# Mutating a nanobody against ribosome-binding factor A

The target is bacterial ribosome-binding factor A: MMTHRKERVSSLILREVSEIIERDLQDPRLGFVTVTGVKITSDLRHATIFITVHGTEEERKETLAVLNSARGYIRREFGRRVRLKYTPEIDFEYDNTFEEMERINKLFESLEENGG

The starting nanobody, numbered sequentially along its chain, is: EVQLLESGGGLVQPGGSLRLSCAASGRTDGILVLAWFRQAPGKERELVSEIDDDGRITYADSVKGRFTISRDNSKNTLYLQMNSLKPEDTAVYYCNAIVLYDDILYMYWGQGTLVTVSS

This is the structural model for those sequences.
């Protein structure tokens, strides 16, 4: 149920930042980026934007560095598009949910095999 | 994970109608918002319409009165009824979902379905 201001701001961040990265960043070091999620603090002042990158780990690290170096530009562009009174500070982190789920699944498999 | 699959796109003459469908599967209990976006060649992707889990609906000004969004909760399917179609409605139409899981909002996209309105 989307009844909280936090969730509404997070939805705006998800949609608008994804578009800014896709359209407005023209850095040749930027890999193929997908914005997968966002978590925002309760005071709405800081948002962590989760991404995935197709490619090698080196391409992933370079893309993350590009995004984090462009945080000021991305934040300003987001603020202009959505016209919030307070534009949250943003940071980018890699979404390791698949790797985390794979690790957890392997743990459960070993527990079931060993009788747990 | 939520998977989205669009269908119903095609070629239609101005003034015609099409109905788009988006079937959602996977972990659908956490879906907060379902939406249609579109992207015409050389243009920015734009929100067409959305419906949240409370049934609140939003339309872009350019489609108000012509397009109707709806969902069938029993089938986890989102629809877009498009009437009085114009050439400027030509675009790839994308289904989009926002899902809450463990205090993080996730966003999923379908692959898109092409709508061409041409005389």
């Amino acid at each position: 149920m989307m009844t909280h201001r936090k969730e509404r701001v997070s939805s705006l961040i998800l949609r608008e930042v994804s578009e800014i990265i896709e359209r407005d960043l023209q850095d040749p070091r930027l890999g193929f980026v997908t914005v997968t999620g966002v978590k925002i603090t309760s005071d709405l002042r800081h948002a962590t934007i989760f991404i995935t990158v197709h490619g090698t780990e080196e391409e992933r690290k370079e893309t993350l560095a590009v995004l984090n170096s462009a945080r000021g530009y991305i934040r300003r562009e987001f603020g202009r598009r959505v016209r919030l009174k307070y534009t949250p500070e943003i940071d980018f982190e890699y979404d390791n949910t698949f790797e985390e789920m794979e690790r957890i699944n392997k743990l459960f498999e070993s527990l079931e095999e060993n009788g747990g | 994970e939520v998977q989205l699959l669009e269908s119903g796109g095609g070629l239609v003459q101005p003034g015609g109608s099409l109905r788009l469908s988006c079937a959602a599967s996977g972990r659908t209990d956490g879906i907060l918002v379902l939406a249609w976006f579109r992207q015409a060649p050389g243009k920015e992707r734009e929100l067409v319409s959305e419906i949240d889990d409370d049934g609140r609906i939003t339309y872009a000004d350019s489609v108000k009165g012509r397009f109707t969004i709806s969902r069938d909760n029993s089938k986890n399917t989102l629809y877009l009824q498009m009437n009085s179609l114009k050439p400027e409605d030509t675009a790839v139409y994308y289904c989009n979902a926002i899902v809450l899981y463990d205090d993080i909002l996730y966003m999923y996209w379908g692959q898109g379905t092409l709508v061409t309105v041409s005389s």

All structures and binding outcomes described here are computed predictions, not measurements.

## Ala35 to Gly and Leu105 to Tyr

The first candidate combines Ala35 to Gly in the binder's CDR1 with Leu105 to Tyr in CDR3, and predicted affinity increases greatly. Ala35 only grazes target Arg15, and glycine makes no lasting contact. Leu105 lies against Glu7, Ser10, Ser11 and Leu14 of a target helix. Tyrosine shifts that footprint to Lys6, Glu7 and Ser10, while keeping a backbone hydrogen bond to Val38 in a target strand.

The broad ring may cover the helix better, although neither mutation is tested alone. Binder Asp53 also comes close to the similarly charged target Glu7. Both mutations are carried forward.

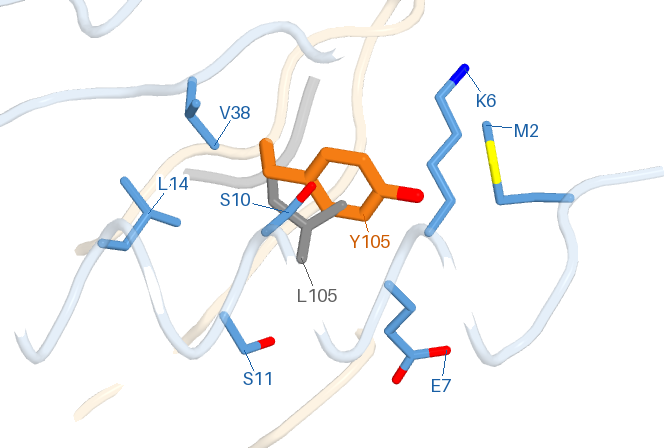
Leu105 to Tyr beside target Lys6, Glu7, Ser10 and Val38, with the old side chain gray, the new one orange and target residues blue. Throughout, dashed lines are the polar contacts of just the one model drawn; the text counts only contacts that most of the models share.

## Asp103 to Arg

Mutating Asp103 to Arg in CDR3 makes the modelled interaction much weaker than in the best design so far. Aspartate forms a salt bridge with target Lys6, whereas arginine merely brushes target Lys39. Placing a positive charge near two lysines probably adds to the cost of losing the bridge. Asp103 stays.

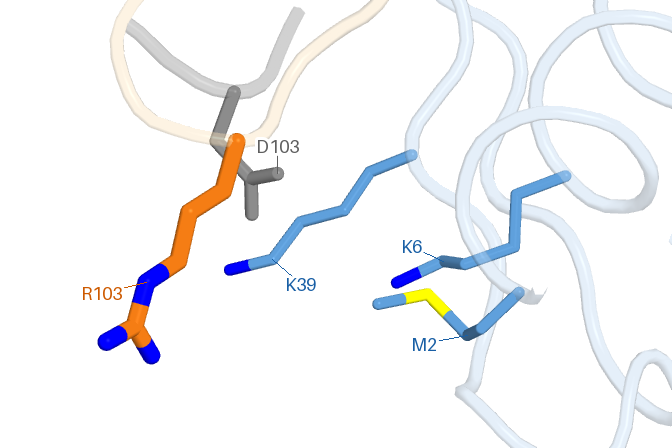
Asp103 to Arg near target Lys6 and Lys39.

## Tyr106 to Ser and Met107 to Tyr

With Tyr106 to Ser and Met107 to Tyr, both in CDR3, the nanobody is far less likely to bind, by the model. Tyr106 lightly contacts target Leu14, Thr36, Gly37 and Thr97. Met107 rests against target Leu14 and shares a backbone hydrogen bond with Thr36.

The candidate cannot be placed reliably on the target, so its contacts are unknown. Either the loss of a ring at 106 or a bulkier, stiffer residue at 107 could unsettle the loop. Neither is kept.

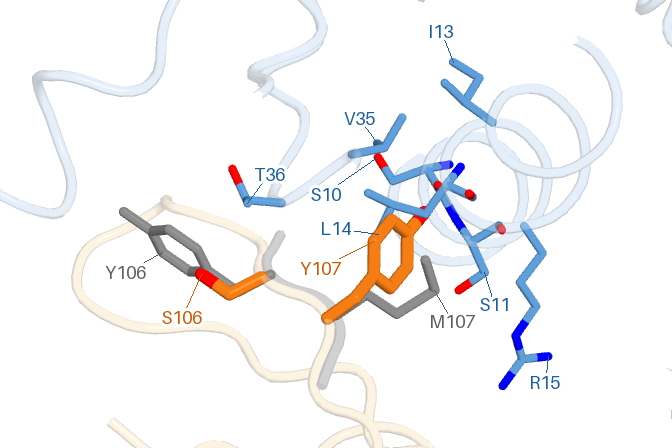
Tyr106 to Ser and Met107 to Tyr, overlaid on the earlier pose near target Leu14, Arg15 and Thr36.

## Arg56 to Gly and Ile104 to Leu

Pairing Arg56 to Gly in CDR2 with Ile104 to Leu in CDR3 is computed to be highly unfavorable. Arg56 has no stable partner on the target, while Ile104 sits against target Lys39 and Phe50. No dependable arrangement emerges after the change.

Isoleucine branches next to the backbone and favors extended conformations, so it may fit these strands better than leucine. Glycine could also loosen CDR2, and the two effects cannot be separated. The pair is dropped.

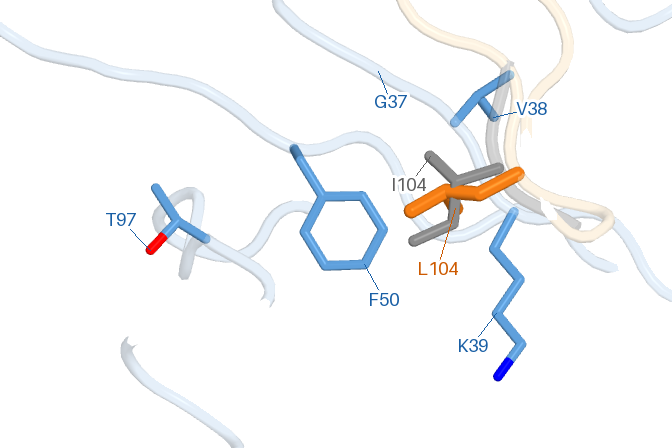
Ile104 to Leu with target Gly37, Lys39 and Phe50.

## Tyr105 to Lys and Tyr108 to Phe

The candidate carrying Tyr105 to Lys and Tyr108 to Phe is expected to be a much weaker binder. Its position on the target is uncertain. Tyr108 in CDR3 has no persistent contact to lose, which makes position 105 the likelier cause: lysine removes the ring from the target helix and could bring a positive charge near target Lys6. Both tyrosines remain.

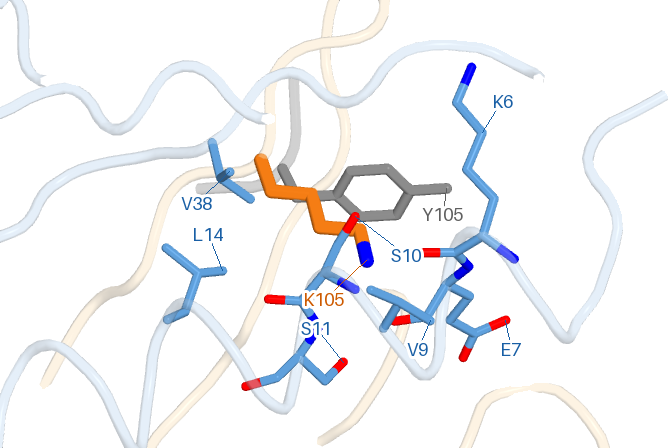
Tyr105 to Lys, superimposed on the earlier pose beside target Lys6, Glu7 and Ser10.

## Val99 to Thr and Tyr105 to Gly

Predicted affinity decreases sharply with Val99 to Thr and Tyr105 to Gly. Position 99 in CDR3 makes no steady contact in either form. Gly105 keeps the backbone hydrogen bond to target Val38 but has no side chain to lay against the helix, and binder Ile104 loses contact with target Phe50. The backbone bond alone appears insufficient, though Thr99 may contribute indirectly. The candidate is set aside.

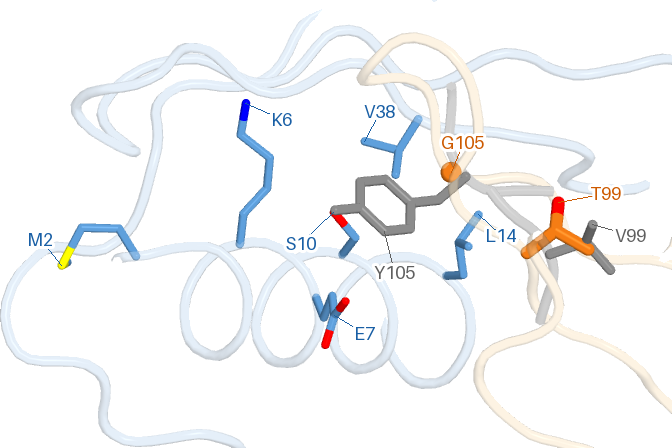
Val99 to Thr and Tyr105 to Gly with target Lys6, Glu7, Ser10 and Val38.

## Arg56 to Gln

Arg56 to Gln leaves predicted affinity about the same. Neither side chain engages the target consistently, so the positive charge seems dispensable. This hints that Leu104 caused the earlier paired loss, although glutamine does not test the flexibility that glycine introduces. Arg56 is retained.

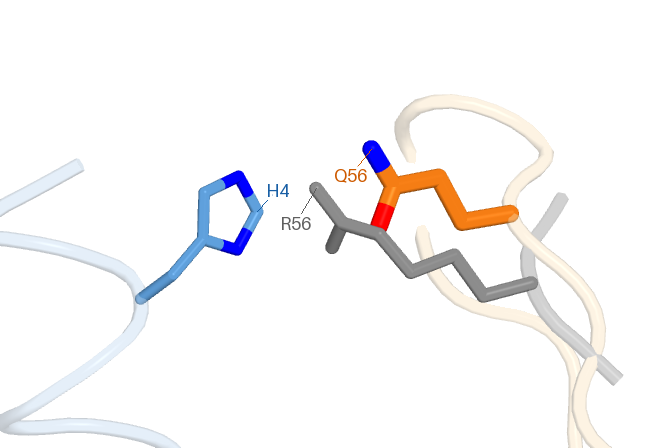
Arg56 to Gln, shown with target His4.

## Asp53 to Asn

In CDR2, Asp53 to Asn is computed to be roughly neutral. Aspartate lies near the negative charge of target Glu7, and asparagine removes that pairing without making a contact of its own. Any repulsion is presumably mild, and Asp53 stays.

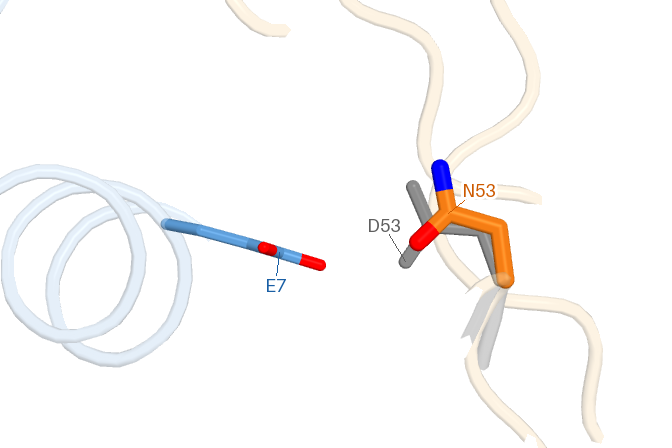
Asp53 to Asn near target Glu7.

## Tyr101 to Phe and Tyr105 to His

The modelled interaction gets weaker when Tyr101 to Phe accompanies Tyr105 to His. Neither ring at CDR3 position 101 holds a target contact. His105 preserves the contacts with target Glu7 and Ser10 and the backbone bond to Val38, but no longer covers Lys6.

The loss is milder than in the candidates with lysine or glycine here, suggesting that a smaller ring does part of tyrosine's job, though each of these candidates has a second mutation. Neither change is adopted.

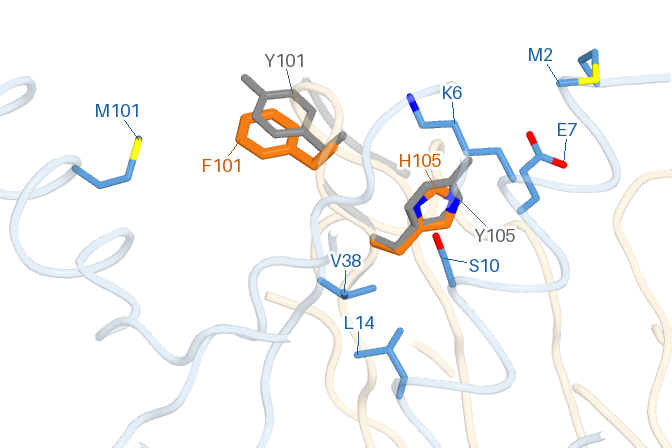
Tyr101 to Phe and Tyr105 to His with target Lys6, Glu7, Ser10 and Val38.

## Tyr101 to Gln and Tyr106 to Ser

By the model, Tyr101 to Gln together with Tyr106 to Ser makes the nanobody much less likely to bind. No trustworthy pose is found. Tyr101 has no lasting target contact and Tyr106 only light ones, so the contacts do not explain so large a loss. Ser106 now appears in two unfavorable candidates, hinting that the ring there supports the loop's shape. Both mutations are discarded.

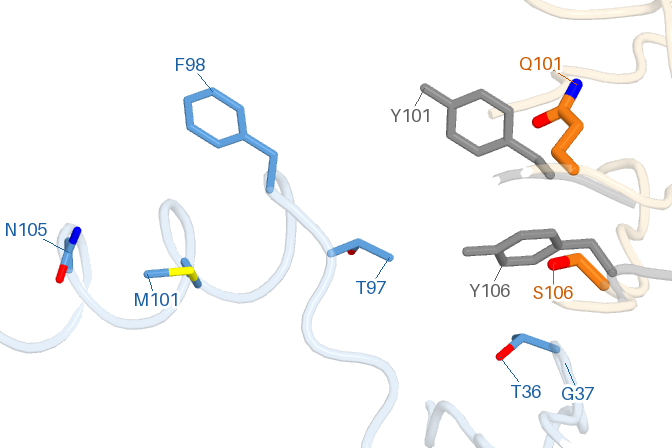
Tyr101 to Gln and Tyr106 to Ser with target Thr36, Gly37, Thr97 and Met101.

## Gly35 to Trp

With Gly35 to Trp, the nanobody is expected to be a stronger binder. Where glycine offers no contact, the indole reaches Ser11 and Arg15 on the target helix. It probably fills open space, and its aromatic face is a natural partner for arginine.

The surrounding interface adjusts. Binder Ile98 gains contact with target Ser10, and binder Ile104 with target Gly37. Binder Asp103 trades its salt bridge to target Lys6 for packing against Lys39. Binder Glu50 loses its bridge to target Arg15, and binder Glu44 no longer presses against target Arg23. The new packing apparently outweighs these losses, and Trp35 joins the best design so far.

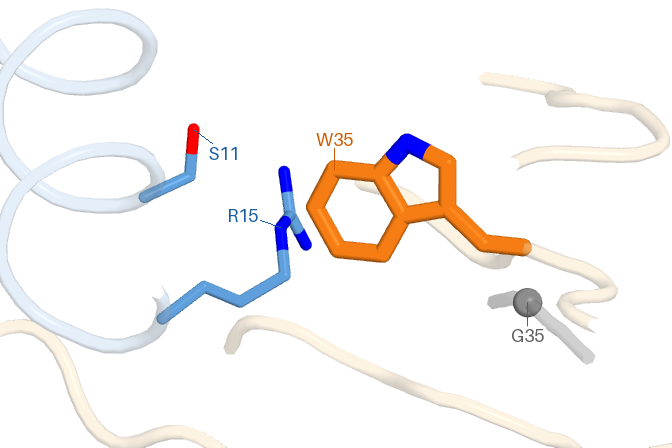
Gly35 to Trp beside target Ser11 and Arg15.

## Asp53 to His

The modelled interaction is essentially unchanged by Asp53 to His. With Trp35 present, neither aspartate nor histidine maintains a target contact. Together with the asparagine result, this suggests a tolerant position. Histidine is not taken forward.

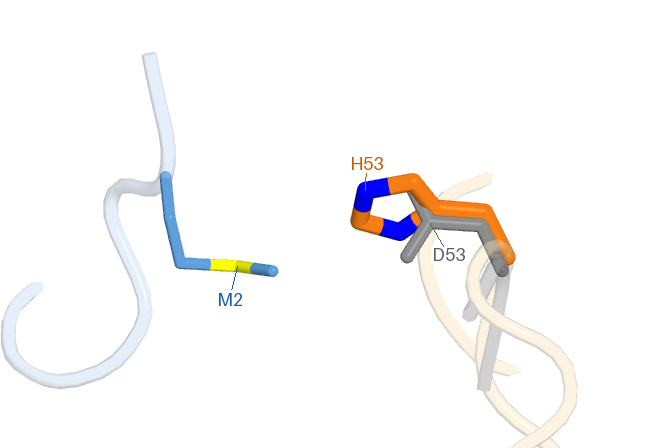
Asp53 to His, shown with target Met2.

## Asp52 to Leu and Asp103 to Ser

Combining Asp52 to Leu with Asp103 to Ser is computed to be unfavorable. Position 52 in CDR2 skims target His4 before and after. Asp103 lies against target Lys39, whereas serine only brushes Val38 and Lys39. Looser contact and less negative charge near the target's lysines may explain the decline, but Leu52 could share the blame. Both aspartates remain.

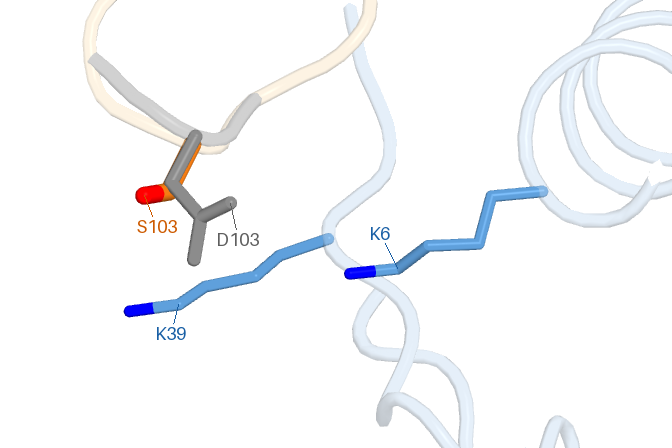
Asp103 to Ser near target Lys6 and Lys39.

## Val33 to Thr

Val33 to Thr in CDR1 increases predicted affinity. Valine presents a hydrocarbon surface to target Glu7. Threonine has nearly the same shape, but replaces a methyl group with a hydroxyl and forms a hydrogen bond to that glutamate. Giving a charged group a polar partner without adding bulk is the likely benefit. Thr33 is carried forward.

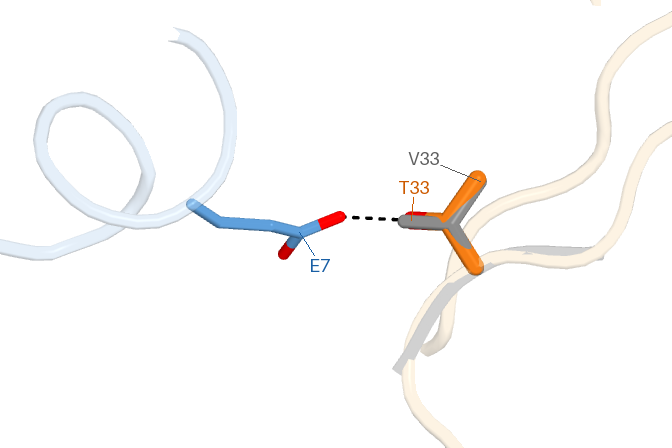
Val33 to Thr beside target Glu7.

## Trp35 to Gln and Tyr105 to Arg

A much weaker binder is expected from Trp35 to Gln plus Tyr105 to Arg. In the best design so far, Trp35 covers target Ser11 and Arg15, while Tyr105 covers Lys6, Glu7 and Ser10 of the same helix. The candidate has no reliable binding geometry. Flexible polar chains probably cannot replace the two rings, though their separate costs are unknown. Both rings are kept.

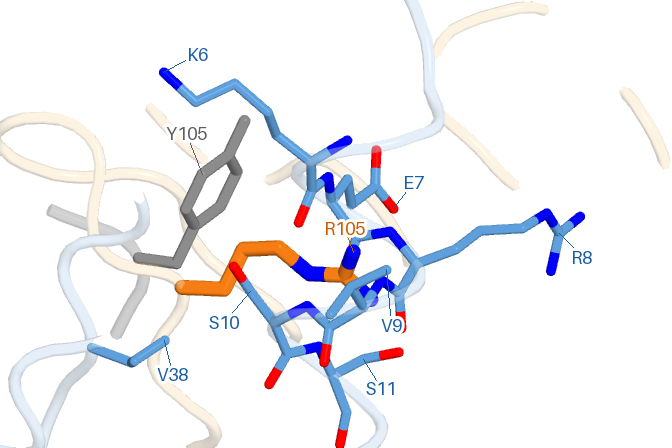
Tyr105 to Arg, laid over the earlier pose near target Lys6, Glu7 and Ser10.

## Tyr106 to Glu

The modelled interaction gets far weaker with Tyr106 to Glu. Tyrosine now rests on target Gly37, where the absence of a side chain leaves the strand's backbone accessible to a flat ring. The glutamate candidate cannot be positioned with confidence. This single mutation shows that position 106 matters in its own right and, like the serine candidates, suggests a need for the ring. Tyr106 stays.

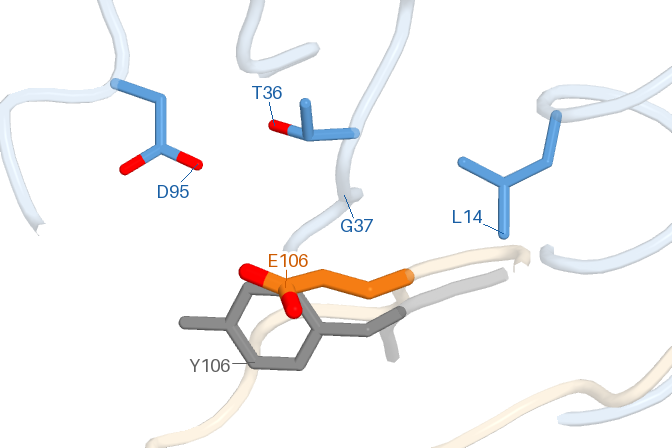
Tyr106 to Glu, overlaid on the earlier pose with target Leu14, Thr36, Gly37 and Asp95.

## Ile104 to Asn

After Ile104 to Asn, predicted affinity decreases steeply. Isoleucine fits against target Gly37, Lys39 and Phe50, while the asparagine candidate finds no convincing pose. An amide is probably a poor match for the phenyl ring and the lysine's hydrocarbon stem. The earlier leucine candidate suggests, less directly, that shape matters as well as hydrophobicity. Ile104 is retained.

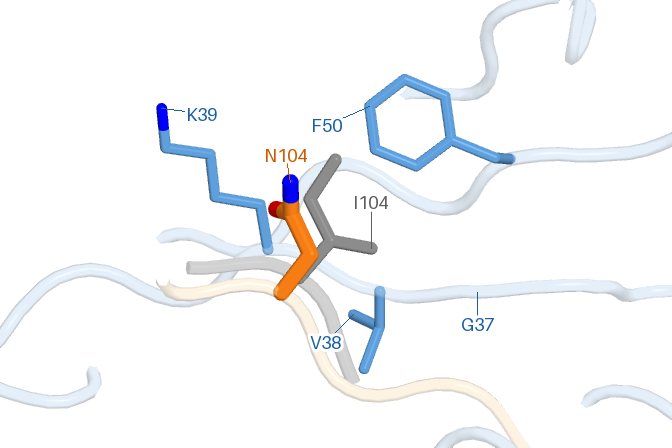
Ile104 to Asn, superimposed on the earlier pose beside target Gly37, Lys39 and Phe50.

## Trp35 to His

Trp35 to His is computed to be strongly unfavorable. The smaller ring holds neither of tryptophan's contacts with target Ser11 and Arg15. Binder Asn96 also loses its hydrogen bond to target Arg15, binder Trp109 parts from that arginine, and binder Ile98 leaves target Ser10.

Tryptophan thus seems to support a cluster of contacts, and it is kept. Size alone may not explain the result, since glycine is tolerated here in an earlier design; histidine's polarity could carry its own cost.

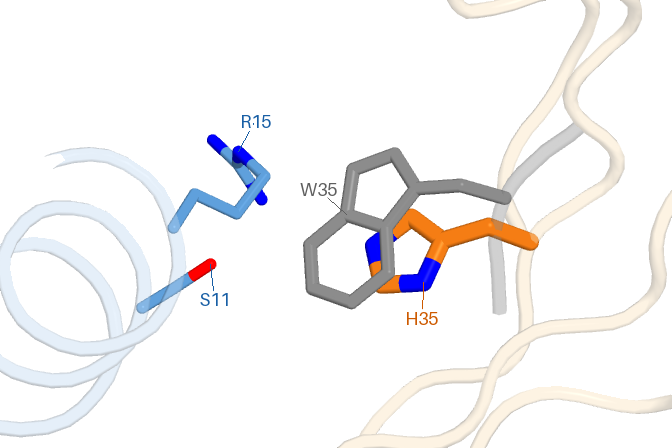
Trp35 to His with target Ser11 and Arg15.

## Asp103 to Ala and Tyr105 to Glu

The candidate with Asp103 to Ala and Tyr105 to Glu is far less likely to bind, by the model. Asp103 at this stage only skirts target Lys6, Val38 and Lys39, while Tyr105 retains its helix contacts and backbone bond to target Val38. The new contacts cannot be assigned reliably.

Candidates with either charge at 105 fare badly, which points to loss of the ring, although removing the charge at 103 may contribute. Neither mutation is kept.

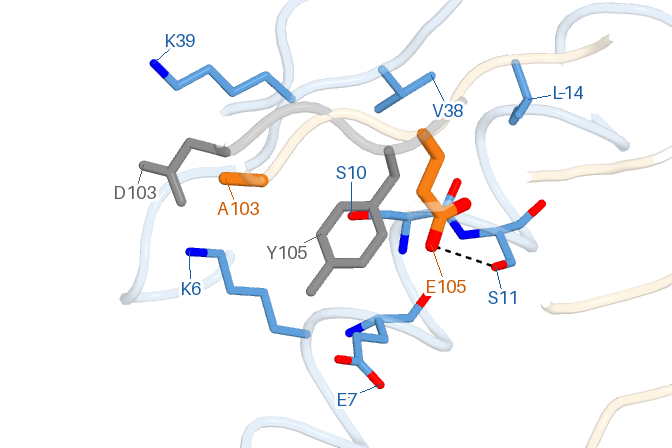
Asp103 to Ala and Tyr105 to Glu, laid over the earlier pose near target Lys6, Glu7, Val38 and Lys39.

## The resulting design

The best design overall carries Val33 to Thr, Ala35 to Trp (by way of glycine) and Leu105 to Tyr. It is expected to be a much stronger binder than the starting nanobody, and its interface is modelled with confidence.

Its sequence is: EVQLLESGGGLVQPGGSLRLSCAASGRTDGILTLWWFRQAPGKERELVSEIDDDGRITYADSVKGRFTISRDNSKNTLYLQMNSLKPEDTAVYYCNAIVLYDDIYYMYWGQGTLVTVSS

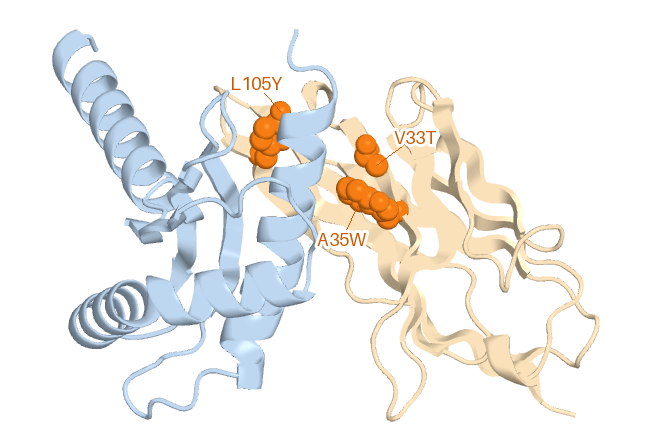
The final complex, with the target pale blue, the binder pale orange and side chains that differ from the start as orange spheres.

## What this target wants from a binder

The predictions favor large aromatic side chains along the target helix: binder Tyr105 against Lys6, Glu7 and Ser10, and binder Trp35 against Ser11 and Arg15. Binder Phe37, Asn96, Met107 and Trp109 also surround that arginine. At binder position 33, a small hydrogen-bond donor suits target Glu7.

On the target's strands, the model prefers the branched, nonpolar binder Ile104 against Gly37, Lys39 and Phe50, and the ring of binder Tyr106 over Gly37. Between them, the backbone of residue 105 bonds to target Val38. Aspartate is the best supported choice at binder position 103, near the target's lysines, whereas positions 53 and 56 accept the single mutations tried with little predicted effect.

The predictions argue against a positive charge at 103, a polar residue at 104, small or charged replacements for the tyrosines at 105 and 106, and histidine in place of Trp35.